# Recognition of a RelE/ParE family toxin by a helical minibinder

The target was a type II toxin-antitoxin system RelE/ParE family toxin from Mobiluncus mulieris, and the binder was a 92-residue miniprotein.

Target sequence: MIWKTKYTGEAYKQLRKMDKTAARRVESYVNELSSLNDPRQRGKALTGVFGGLWRYQVGDYRVICKIIDGELTVIVIRIAHRSRAYRE

Starting binder sequence: MKKEEGYKKAKKELEKVYKESRKKKRDVLRKHPKLDSEEVRETVINYSDMITMSKLLINALETGNKKFLEDVAGGLPEEGQKILKGYLEALQ

The site combined a target loop carrying T47, V49 and F50, strands bearing basic R55, R62, K66 and R78 alongside hydrophobic I64 and I77, and a helical segment with A85 and Y86. The binder's second helix lay across these regions, supported by its other three helices. All structures described here, and every gain, loss or absence of change, were estimated by computation and not measured. Mutations always refer to the binder.

## 1. F68W

Predicted affinity fell with F68W. In helix 3, the phenylalanine had rested against target E10 and I77, whereas tryptophan only grazed these residues and target T8. The larger ring apparently fitted this surface less well, and the starting design was retained.

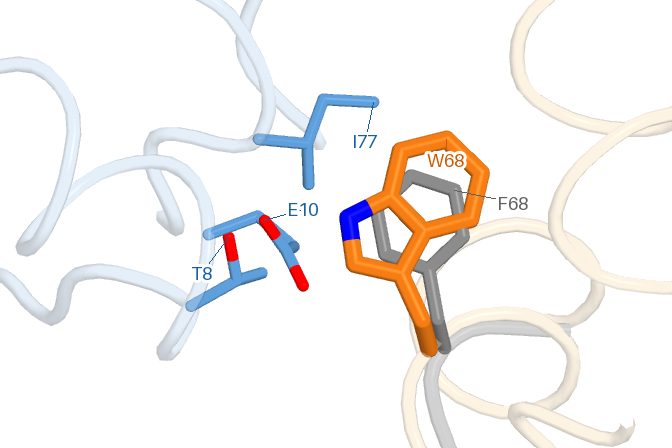
F68W beside target T8, E10 and I77, with the old side chain in gray, the new one in orange and target residues in blue. Here and below, any dashes link polar atoms that lie close in one sampled model; the text goes by what most predictions agree on, which may be fewer bonds.

## 2. M53A/L76M

The pair M53A/L76M left predicted affinity about the same and was not kept. Both positions still met target F50, but both lost target L53, and alanine also gave up target I64. New contacts from binder L14 and V17 to target F50 may have compensated.

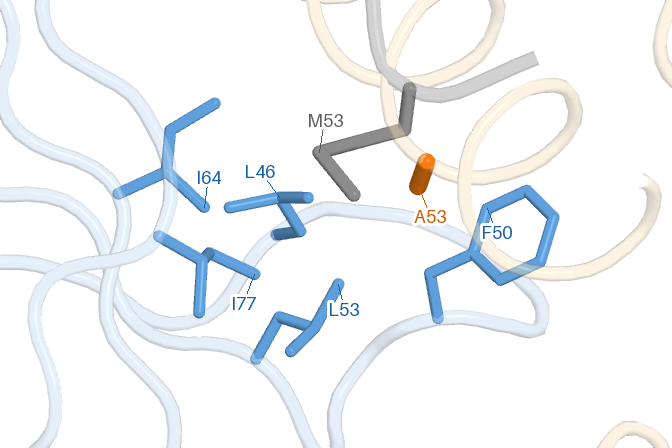
M53A with target L46, F50, L53, I64 and I77.

## 3. K25Y/M53R

With K25Y/M53R, the design was far less likely to bind, by the model. Binder K25 had hydrogen-bonded to the backbone of target A85 and R87, while M53 had nestled among target F50, L53 and I64. The variant could not be placed reliably, so its contacts were unknown. Putting a charge into a hydrophobic patch and removing the lysine's bonds were both plausible causes.

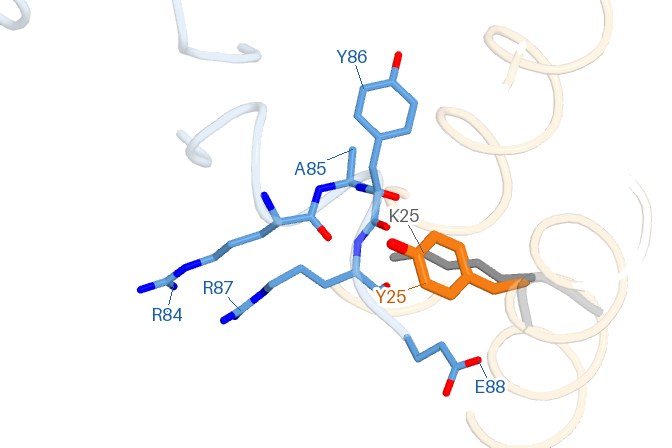
K25Y laid onto the earlier design's pose, near target R84 through E88.

## 4. I45F/L56N

The modelled interface deteriorated with I45F/L56N, both in helix 2. Phenylalanine kept the isoleucine's contact with target Y86 but exchanged target R55 for R82. Asparagine stayed against target R78 and lost target E10. Extra bulk at one position or reduced nonpolar surface at the other could have been responsible.

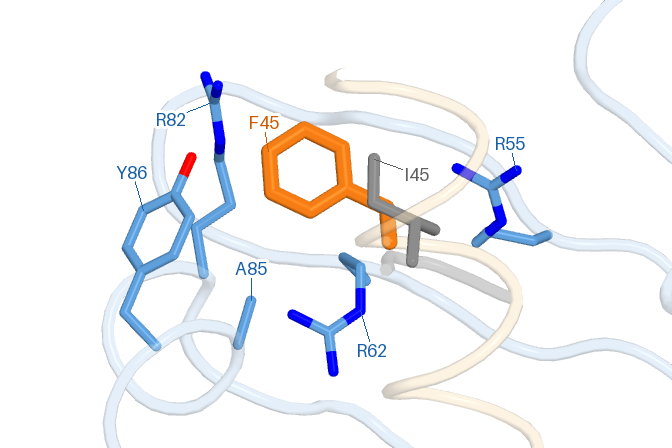
I45F among target R55, R62, R82, A85 and Y86.

## 5. R26Y/V72W

Predicted affinity fell sharply with R26Y/V72W. In helix 1, R26 had lain against target E88, but tyrosine found no lasting partner. In helix 3, tryptophan gave up the valine's packing with target I77, although its backbone bonded to target K66. Binder K25, L29 and E42 also lost contacts, suggesting a disturbance beyond the mutated positions.

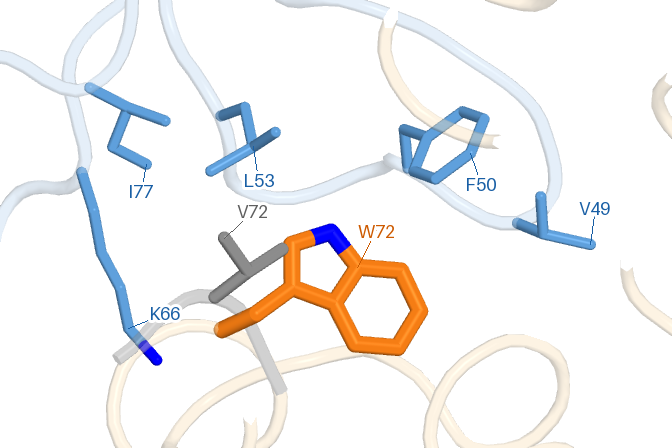
V72W near target V49, F50, L53, K66 and I77.

## 6. M50H/T52I

The modelled interface improved with M50H/T52I, which became the best design so far. Both positions lay in helix 2. Methionine had simply leaned on target T47 and F50; histidine preserved the F50 contact and hydrogen-bonded to both the side chain and backbone of T47. Isoleucine, like the threonine before it, met target R78, whose long aliphatic stem can accommodate a nonpolar neighbor. Nearby, binder S48 switched its hydrogen bond from target A85 to R62. The histidine's bonds offered a likely explanation, but neither mutation was tested alone.

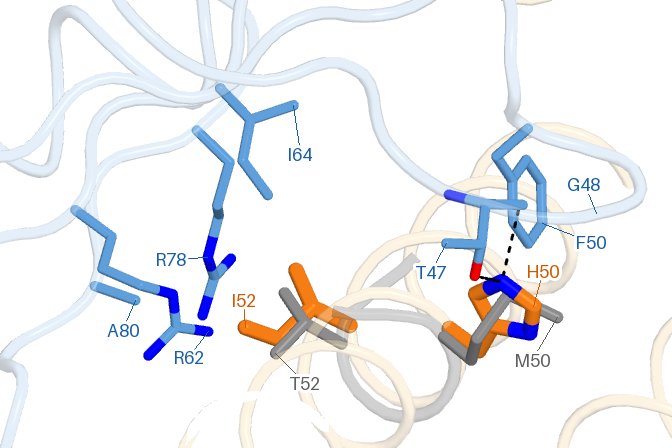
M50H/T52I with target T47, F50, R62, I64 and R78.

## 7. I83M

Predicted affinity was essentially unchanged by I83M. This helix 4 position had touched target V49, and the longer methionine reached target F50 as well. The added contact brought no evident benefit, so isoleucine stayed.

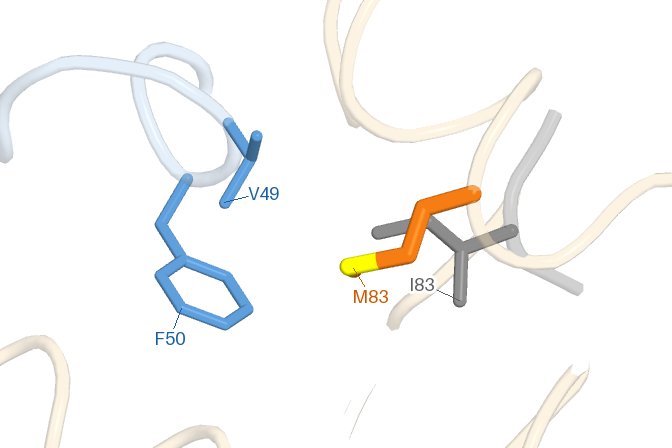
I83M beside target V49 and F50.

## 8. N46F

N46F was far inferior by the score. From helix 2, asparagine had touched target T47 and hydrogen-bonded to target R55. Phenylalanine kept the first contact but could not make the bond, and neighboring binder I45 also lost its contact with R55. This single mutation suggested that the arginine needed a compact hydrogen-bond acceptor opposite it.

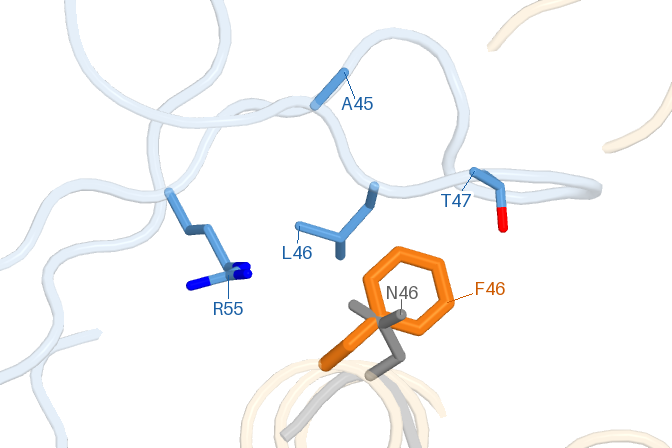
N46F near target A45, L46, T47 and R55.

## 9. G74Q

G74Q made little difference to predicted affinity and was not adopted. Glycine, in the loop after helix 3, had only brushed target K66. Glutamine made similarly faint contact with target K66 and I68.

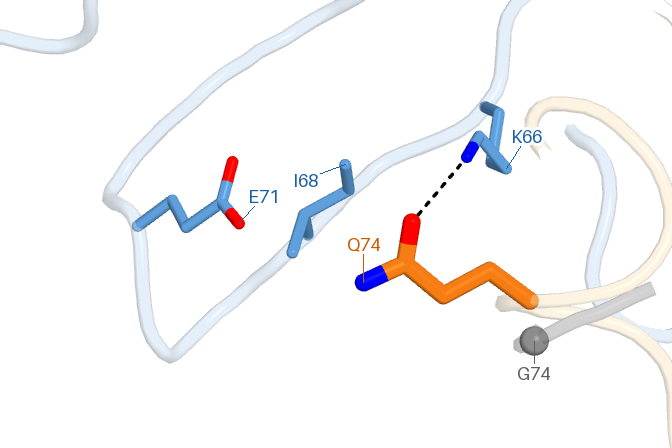
G74Q with target K66, I68 and E71.

## 10. E42Q/L57V

The design carrying E42Q/L57V was less likely to bind, by the model. In helix 2, glutamate had formed salt bridges with target K44 and R55; neutral glutamine managed only packing with the former and a hydrogen bond with the latter. Further along, valine scarcely reached target F50, which leucine had contacted well. Binder H50 also lost its bond to the target T47 side chain. Lost charge and shorter reach may both have mattered.

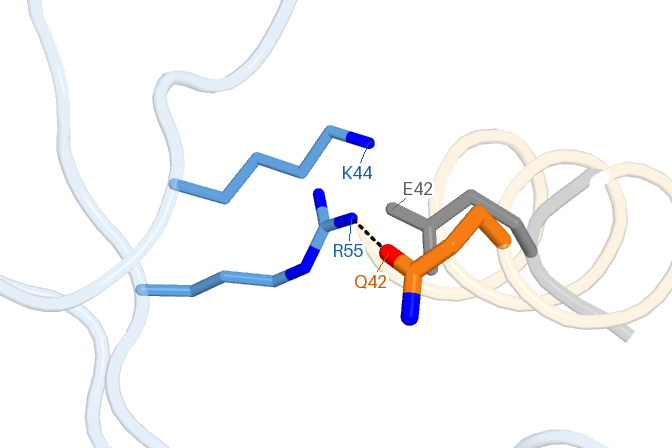
E42Q facing target K44 and R55.

## 11. G74Q/G80A

Combining G74Q with G80A lowered predicted affinity. The Q74 backbone now bonded to target K66, while alanine in helix 4, like glycine, only skimmed target V49. Binder L76 lost contact with target F50. Since G74Q alone had been neutral in this background, the alanine or the combination was implicated, perhaps through displacement of the intervening loop.

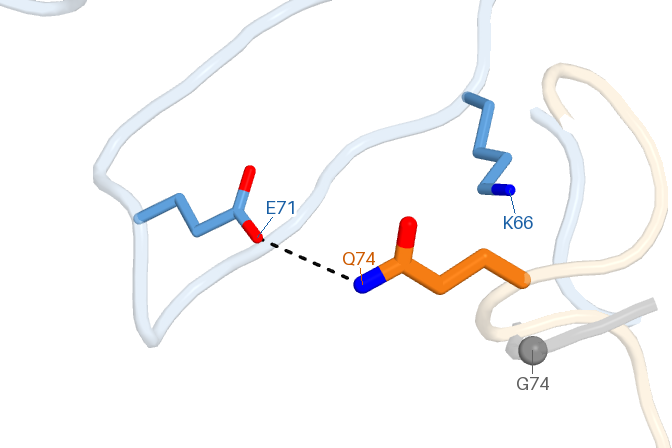
G74Q near target K66 and E71.

## 12. V44I

V44I was about equal by the score and was left behind. Both valine and isoleucine at this helix 2 position sat against target Y86, and the additional carbon found no new partner.

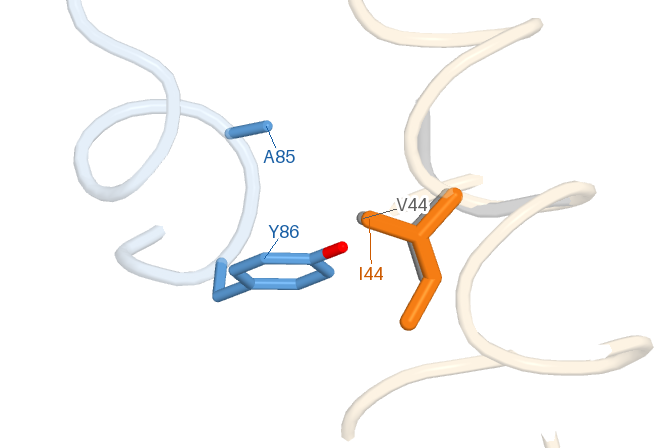
V44I beside target A85 and Y86.

## 13. R22K/M53V

Predicted affinity rose with R22K/M53V, and both mutations were carried forward. Neither residue at position 22, in helix 1, engaged the target consistently. Valine kept target F50 and L53 while relinquishing the methionine's reach to target I64 and I77. Meanwhile, binder V17 and S54 gained contact with target F50, and binder V44 with target A85. A compact side chain may have let the helices settle closer, although a contribution from R22K could not be excluded.

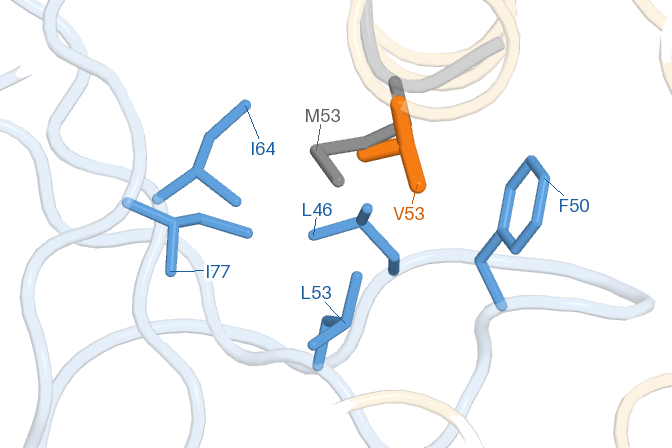
M53V among target L46, F50, L53, I64 and I77.

## 14. V53M/G75Y

V53M/G75Y was inferior by the score to the best design so far. Methionine retained target F50 but traded target L53 for I64. In the loop, glycine had hardly met the target, whereas tyrosine lay against target K66, I75 and I77 and bonded to K66 through its backbone. However, binder V17 and V44 lost their recently gained contacts, and binder E42 lost its salt bridge to target K44. These losses may have outweighed the new packing.

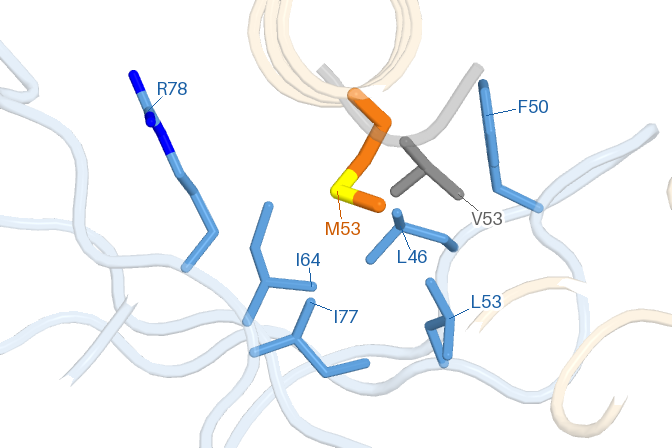
V53M with target F50, L53, I64, I77 and R78.

## 15. G74Q

On the background containing R22K/M53V, G74Q improved the modelled interface and was kept. Glycine's glancing contact with target K66 gave way to a hydrogen bond from the Q74 backbone, and the backbone of binder V72 bonded to the same lysine. Because both bonds involved the main chain, glutamine probably acted by influencing loop conformation. Its neutral result in trial 9 indicated that the benefit depended on the surrounding sequence.

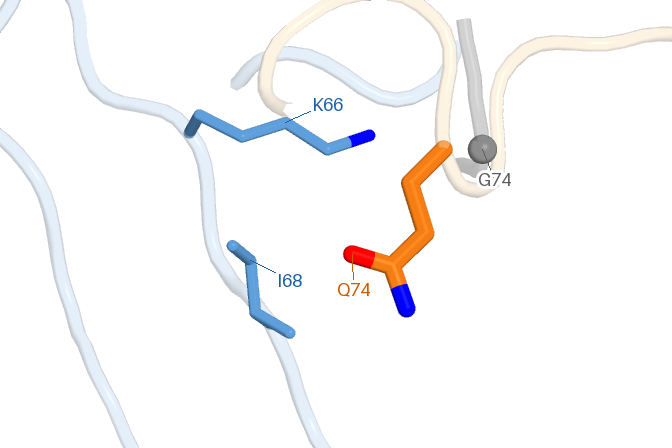
G74Q beside target K66 and I68.

## 16. K25Y/N46T

Predicted affinity dropped steeply with K25Y/N46T. Tyrosine replaced the lysine's bond to the target A85 backbone with packing against target Y86, which binder L29 and L35 no longer touched. Threonine lacked the asparagine's bond to target R55 and hardly reached target T47, and binder E42 lost its salt bridge to R55. Either mutation could have driven the decline.

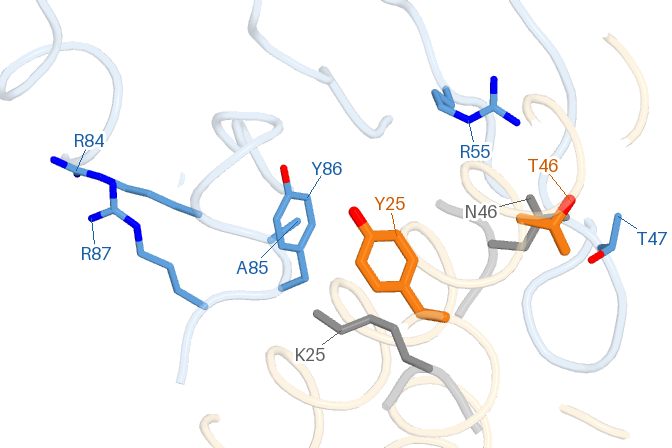
K25Y/N46T with target T47, R55 and R84 through R87.

## The final design and what the target favored

The best design overall came from trial 15. It carried R22K/M50H/T52I/M53V/G74Q, was far superior to the start by the score, and had a confidently predicted interface.

Final binder sequence: MKKEEGYKKAKKELEKVYKESKKKKRDVLRKHPKLDSEEVRETVINYSDHIIVSKLLINALETGNKKFLEDVAQGLPEEGQKILKGYLEALQ

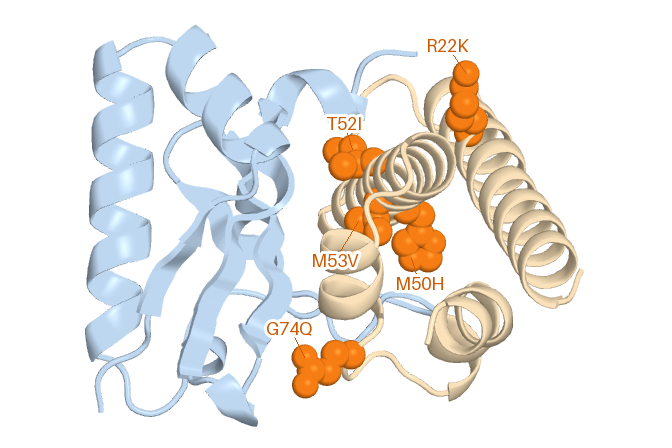
The final complex, with the target in pale blue, the binder in pale orange and side chains that differ from the start as orange spheres.

The predictions favored a second helix with two kinds of chemistry. Its polar portion answered target K44, R55 and R62 with acidic E42 and D49 and small hydrogen-bonding N46 and S48, while binder H50 bonded to target T47. Its hydrophobic portion placed compact V53 and longer L57 against target F50, and I52 and L56 along target R78.

At the margins, the favored design kept binder K25 bonded to the target A85 backbone and aliphatic L29, L35, V44 and I45 around target Y86. Binder F68 covered target I77, and the backbone at binder positions 72 and 74 engaged target K66.

The predictions argued against phenylalanine at binder position 46 and tryptophan at 68. With less certainty, because the mutations came in pairs, they also disfavored neutralizing E42, placing a charge at 53 and replacing K25 with tyrosine. Every variant that introduced phenylalanine, tyrosine or tryptophan fared worse, suggesting that this surface rewarded matched polar groups and close fit more than added bulk.